# Substitutions in a minibinder against an antibiotic biosynthesis monooxygenase

The target was an antibiotic biosynthesis monooxygenase from Alphaproteobacteria.

Target sequence: MIIVNGKIETGTAEDIERVSAALRARMERTRQEPGCIDYSFAIEVGAPNVMHVLEKWESEDALNTHLQVPDEAFSQAIATANVKSASIIAYTATGERVLR

Starting binder: SEYYLFQAAAVKYYLKKLKEAIKNGSSPEEVRRLLKALKKALDEFYEAIKNAGKSPQGEKDFEKALKDLVKIEKEVEAFLKREEARRERERRQ

Predicted starting complex, target first:
């Protein structure tokens, strides 16, 4: 199982708001991909120009297949978001445990 | 998704900000800061393409970004020379 955690900072909160429809469309499409368990963008509390992406994939192969899918509309939207920085990291998880 | 697209967007952002800073006559310190941020964003873009595996479009986009960096570095150098000359004249008055 693969967990992807990303942190993206934009110039302003309005930069994220401007592309929010593209972010929603991305989530809807990606959640339908084989092996996608979770795919979400979230705004950081107290930092409205910072968003997080959380992804969960059944396997490395599922993630690699996802990375091959072209998405010109999303790419064009992100190019207008005034991204200042991004850090995106994948983790291999050997199991999970329900805490509640 | 092609995670390099976030790094590519950051390169575009700093390139735009640097061009604006030169046009608007920002301080040499701010122009140097933006150039350093642009170079860092380019390094991160390169690493993201390498981590994504083969991406012909990503490599093409990176090559373009390198050409843009070379061009803006020349503009930054000219700007900094003009500002240093201006500050030297002010110190003598």

All structures and outcomes here were computed rather than measured, so experiments might tell a different story.

## 1. Position 32

The first mutant had lysine in place of Arg32, which sat on the binder's second helix without steady target contact. It ranked level with the starting binder, which remained the working design. Lysine found no partner either.

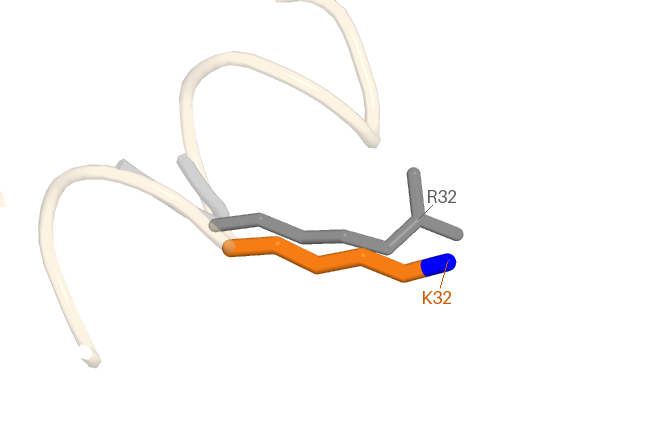
Lysine (orange) in place of Arg32 (gray), with target residues, blue in close-ups, too distant to appear. The close-ups each come from a single predicted structure, whose polar contacts are dashed; some don't hold up in repeat predictions, and the text doesn't count them.

## 2. Position 3

Valine went in place of Tyr3, a first-helix residue that hydrogen-bonded to target Glu55 and lay against Glu55, Leu67 and Ile88. Predicted binding held steady, and tyrosine was retained. Valine touched only Leu67, suggesting that the hydrogen bond was dispensable.

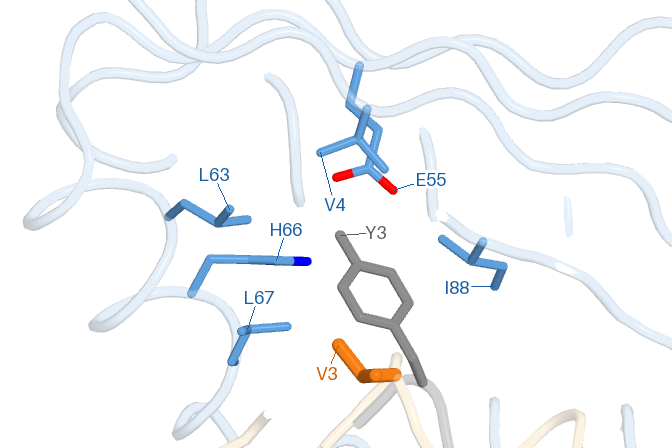
Valine in place of Tyr3, near target Glu55, Leu67 and Ile88.

## 3. Positions 5 and 16

This mutant combined phenylalanine in place of Leu5, which touched target Phe74 and Ser75, with tyrosine in place of Lys16, which hydrogen-bonded to target Asn82. The calculation was indifferent, and neither first-helix substitution was kept. The phenylalanine additionally reached target Asp71 while tyrosine lost Asn82, so the effects may have cancelled or both been small.

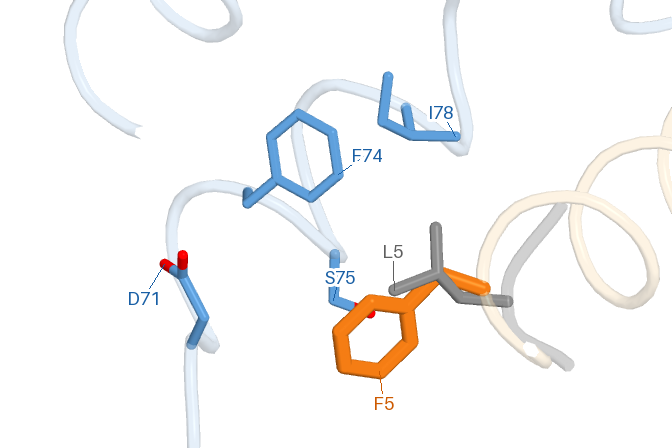
Phenylalanine in place of Leu5, near target Asp71, Phe74 and Ser75.

## 4. Position 6

Tyrosine was tried in place of Phe6, a first-helix ring nestled among target Ile8, Phe74, Ile78, Ala86 and Ile88. The mutant ranked better and became the working design. Tyrosine kept those hydrophobic neighbors except Phe74 and added no hydrogen bond, leaving the gain unexplained.

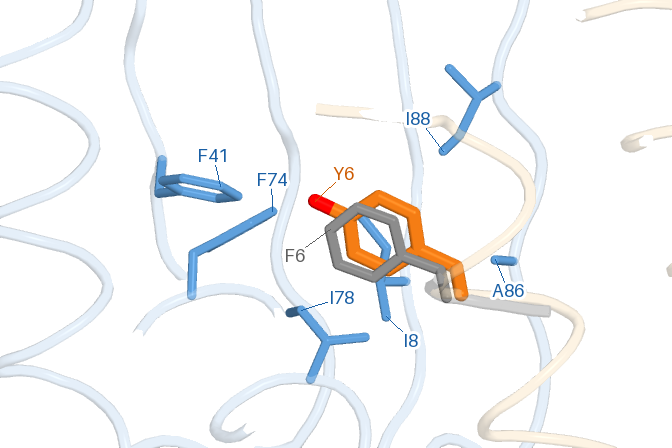
Tyrosine in place of Phe6, among target Ile8, Phe74, Ile78 and Ile88.

## 5. Position 10

One turn along, valine went in place of Ala10, which touched only target Val83. The modelled interaction got stronger, and valine was carried forward. It reached target Val83, Lys84 and Ser85, probably filling space that alanine's methyl group left open. Binder Glu2 also gained contact with target Phe74.

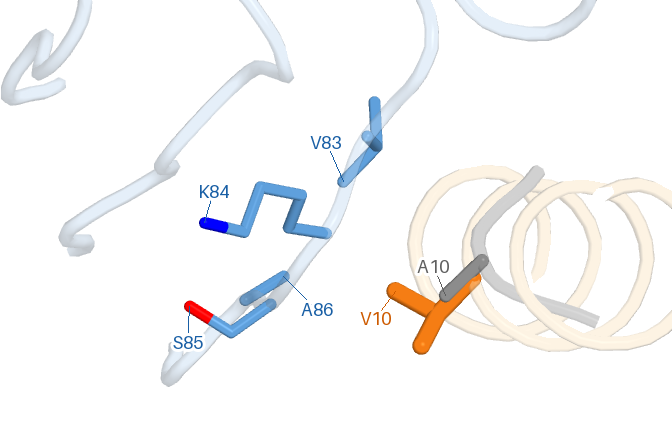
Valine in place of Ala10, beside target Val83, Lys84 and Ser85.

## 6. Position 5

Aspartate was put in place of Leu5, which now rested against target Ser75. The mutant scored far below the working design and was dropped. It had no reliable bound arrangement, plausibly because a charged group is costly to strip of water near target Phe74 and Ile78, where nonpolar leucine and phenylalanine had both fitted.

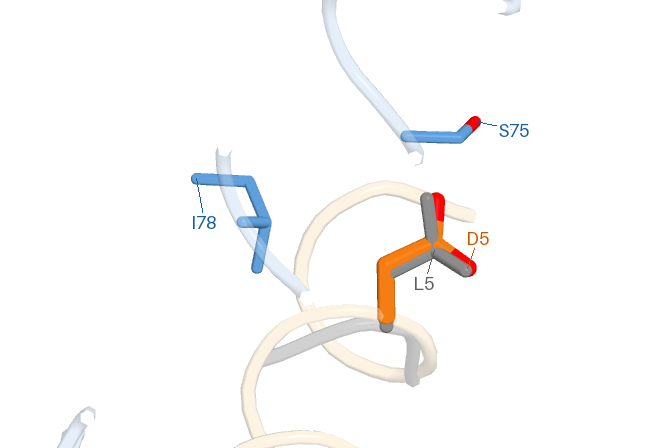
Aspartate in place of Leu5, overlaid on the earlier pose near target Ser75 and Ile78.

## 7. Position 52

The second helix received serine in place of Ala52, which lay away from the interface. The ranking hardly moved, so alanine stayed. The added hydroxyl had no target residue within reach.

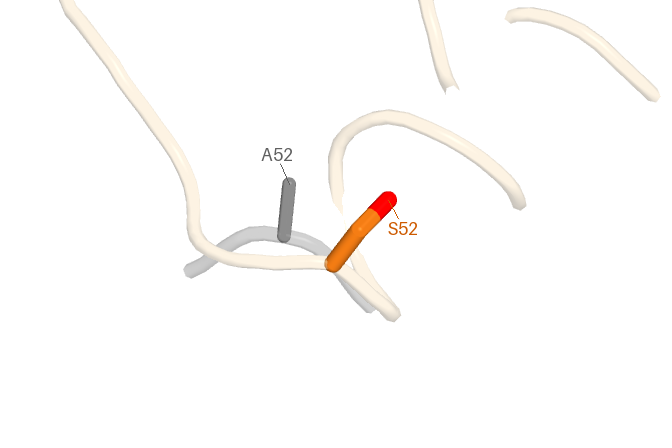
Serine in place of Ala52, with no target residue nearby.

## 8. Position 31

Alanine went in place of Val31, another second-helix residue without a target partner. Predicted binding was essentially unchanged, and valine was retained. Alanine made no contact either, and the model apparently tolerated the lost bulk.

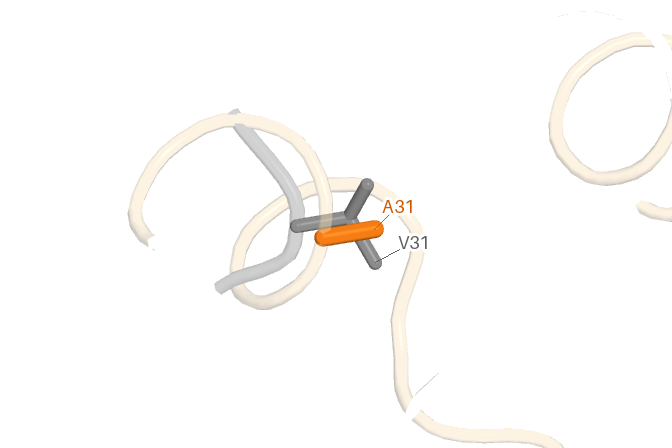
Alanine in place of Val31, with no target residue nearby.

## 9. Positions 44 and 87

Asparagine in place of Glu44, on the second helix, came with glutamate in place of Arg87, on the third. Neither original residue had lasting target contact. The calculation strongly disfavored the pair, which was discarded. The binder could no longer be placed reliably. Interface contacts do not explain this, though an effect on the binder's own fold is possible.

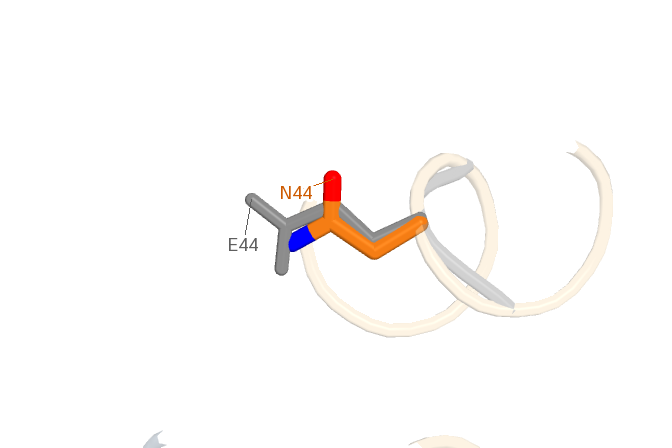
Asparagine in place of Glu44, overlaid on the earlier pose with no target residue nearby.

## 10. Position 2

Serine was tried in place of Glu2, in the binder's opening loop. The glutamate formed a salt bridge with target Arg26, hydrogen-bonded to Tyr39 and His66, and touched Leu67 and Phe74, while lying near the like-charged Glu55. The substitution was predicted to diminish binding greatly and was rejected. No dependable complex emerged, perhaps because short, neutral serine could not replace the carboxylate's reach and charge.

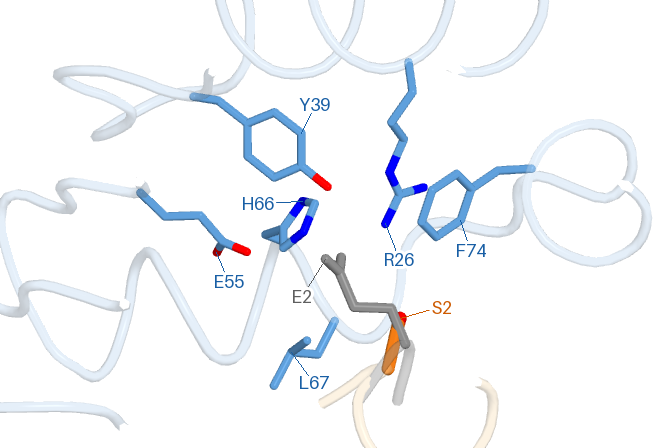
Serine in place of Glu2, overlaid on the earlier pose near target Arg26, Tyr39 and His66.

## 11. Positions 9 and 12

The first helix took isoleucine in place of both Ala9, which touched target Ile78 and Val83, and Lys12, which hydrogen-bonded to the backbone of target Ala79. This mutant ranked far worse and was set aside. Its placement was uncertain; crowding at position 9, the loss of lysine's amine, or both could have been responsible.

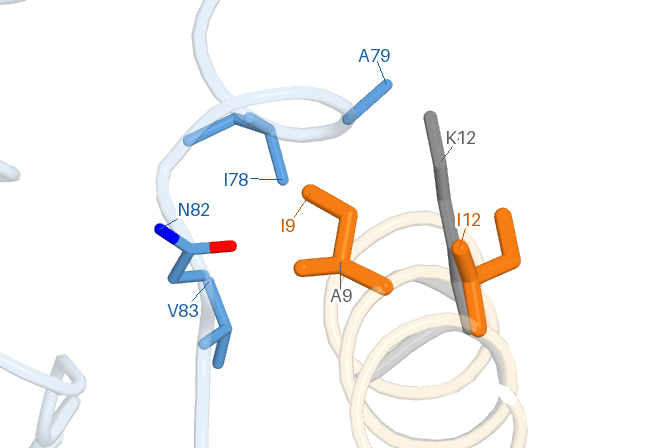
Isoleucines in place of Ala9 and Lys12, overlaid on the earlier pose near target Ile78, Ala79 and Val83.

## 12. Position 14

Aspartate went in place of Tyr14, a first-helix residue hydrogen-bonded to the backbone of target Lys84. The mutant scored alongside the working design and was not adopted. Aspartate made no steady contact, and binder Gln7 lost its hydrogen bond to the backbone of target Ala86, so these bonds seemed to contribute little.

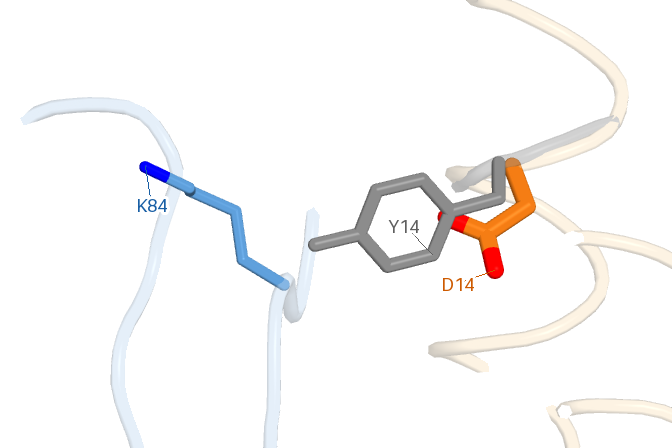
Aspartate in place of Tyr14, near target Lys84.

## 13. Positions 2 and 10

Asparagine in place of Glu2, the salt-bridge partner of target Arg26, accompanied tyrosine in place of Val10, which lay along target Val83, Lys84 and Ser85. The modelled interaction got much weaker, and neither was kept. No trustworthy arrangement was found. Losing glutamate might have sufficed, as with serine, but the bulky tyrosine could also have interfered.

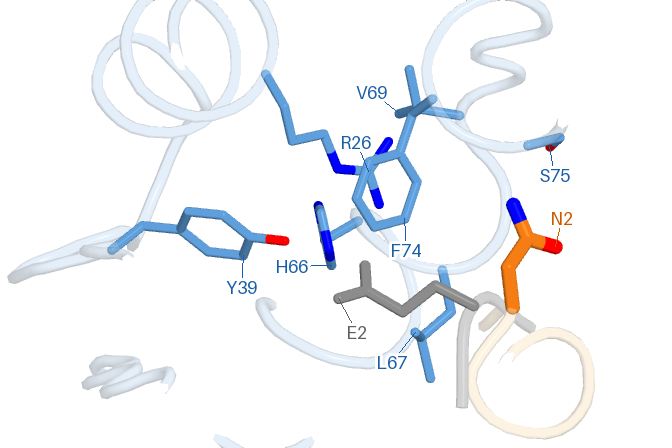
Asparagine in place of Glu2, overlaid on the earlier pose near target Arg26, Tyr39 and His66.

## 14. Position 3

Asparagine was put in place of Tyr3, which now touched target Val4, Glu55, Leu63, Leu67 and Ile88 and hydrogen-bonded to Glu55. Scoring far below the working design, the mutant was dropped. Its contacts could not be assigned with confidence. Since valine had been tolerated earlier, nonpolar surface probably mattered more here than hydrogen bonding.

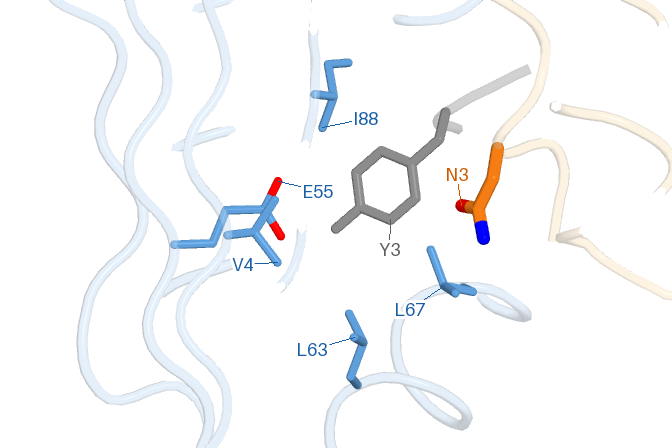
Asparagine in place of Tyr3, overlaid on the earlier pose near target Glu55, Leu67 and Ile88.

## 15. Positions 5 and 6

This mutant had valine in place of Leu5, beside target Ser75, and arginine in place of Tyr6, among target Ile8, Ile78, Ala86 and Ile88. It was heavily disfavored by the calculation and discarded. The binder had no well-defined position. Burying arginine's charge among hydrophobic residues was a likely cause, although valine's share was not isolated.

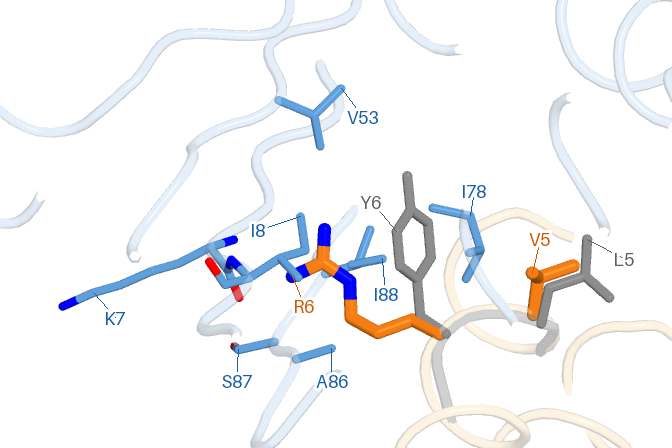
Arginine in place of Tyr6 and valine in place of Leu5, overlaid on the earlier pose near target Ile8, Ile78 and Ile88.

## 16. Position 16

Threonine went in place of Lys16, which by now only grazed target Asn82. Predicted binding stayed about the same, and lysine remained. Threonine had no lasting contact, suggesting that this position carried little of the interface.

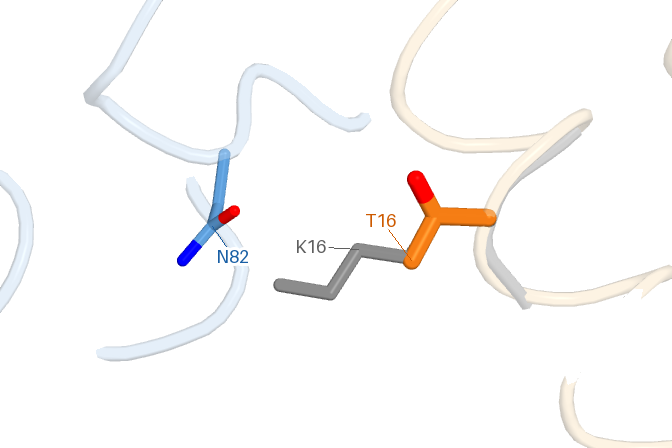
Threonine in place of Lys16, near target Asn82.

## 17. Positions 12 and 13

Asparagine in place of Lys12, which bonded to the backbone of target Ala79, was paired with lysine in place of Tyr13, which covered target Asn82, Val83 and Lys84. The pair ranked much worse and was rejected. The predicted complex was unreliable. Asparagine may have been too short, or flexible lysine a poor substitute for a flat ring.

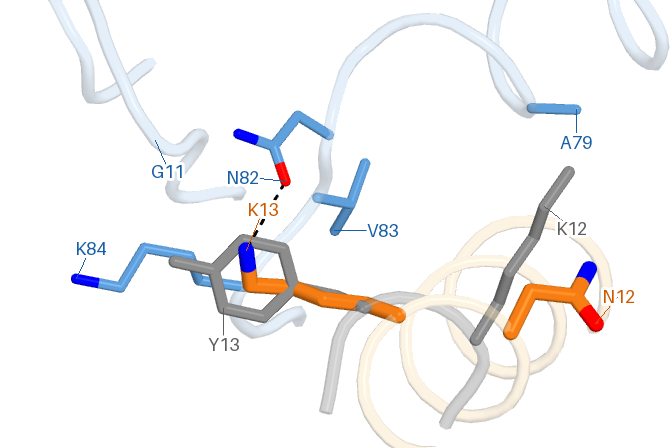
Lysine in place of Tyr13 and asparagine in place of Lys12, near target Ala79, Asn82, Val83 and Lys84.

## 18. Positions 9 and 13

Phenylalanine went in place of Ala9, against target Ile78 and Val83, and tryptophan in place of Tyr13, over target Asn82 through Lys84. Together they were predicted to diminish binding sharply, and neither was adopted. No convincing fit emerged. Crowding at position 9 would agree with the isoleucine mutant, but each carried a second substitution.

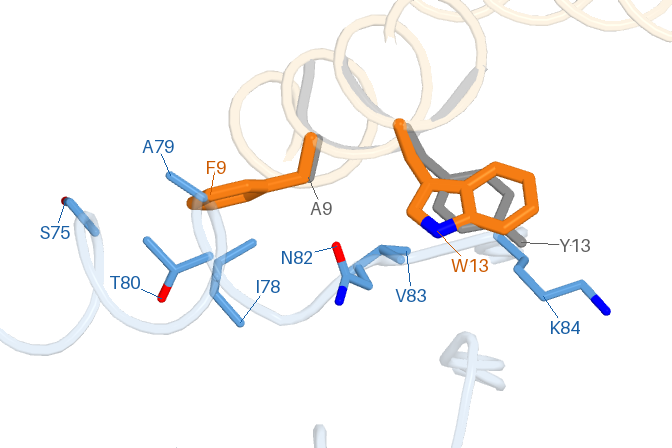
Tryptophan in place of Tyr13 and phenylalanine in place of Ala9, overlaid on the earlier pose near target Ile78, Asn82 and Val83.

## 19. Positions 6 and 32

Phenylalanine in place of Tyr6, which touched target Ile8, Ile78, Ala86 and Ile88, came with lysine in place of Arg32, which had no target partner. The mutant scored above the working design and replaced it.

Phenylalanine traded Ala86 for target Phe74, and lysine remained out of contact. Binder Leu5 gained target Phe74 and Ile78, while binder Glu2 lost its hydrogen bonds to target Tyr39 and His66 and its closeness to Glu55. Tighter hydrophobic packing may have helped, but the substitutions were not separated here. Tyrosine had ranked better before Val10 arrived, so the preferred ring may depend on its surroundings.

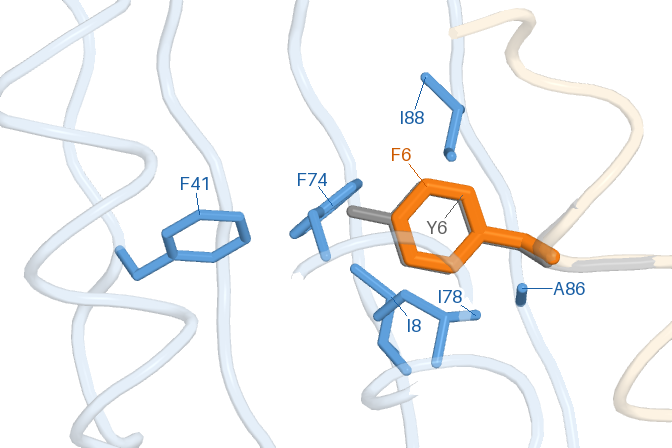
Phenylalanine in place of Tyr6, among target Ile8, Phe74, Ile78 and Ile88.

## What the predictions favor

Mutant 19 was the best design overall. It ranked far better than the start and had a confidently predicted interface, yet differed only by valine in place of Ala10 and lysine in place of Arg32.

Final binder: SEYYLFQAAVVKYYLKKLKEAIKNGSSPEEVKRLLKALKKALDEFYEAIKNAGKSPQGEKDFEKALKDLVKIEKEVEAFLKREEARRERERRQ

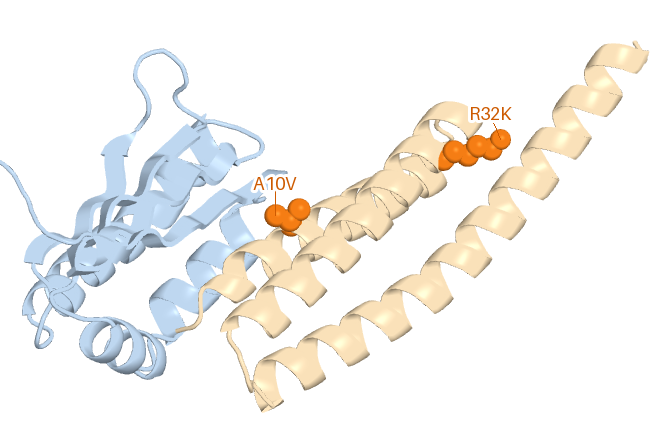
The final complex, with the target pale blue, the binder pale orange, and the changed side chains Val10 and Lys32 as orange spheres.

The predictions favor a largely nonpolar face on the binder's first helix. They prefer tyrosine or valine at position 3, against target Leu67; a hydrophobic side chain at 5, near target Phe74; and an aromatic ring at 6, among target Ile8, Ile78 and Ile88. At 10, valine is favored over alanine along target Val83 to Ser85. Paired substitutions suggest, less firmly, keeping a small Ala9, a long Lys12 and Tyr13.

In the binder's opening loop, Ser1 made backbone hydrogen bonds with target Leu67 and Val69. Glutamate is favored at position 2, although its contacts varied between models. Positions 14 and 16 appear tolerant.

The calculations argue against charge at 5 and probably 6, short neutral residues at 2, asparagine at 3, and possibly bulk at 9. Distant positions also deserve care, since the substitutions at 44 and 87 together greatly weakened predicted binding.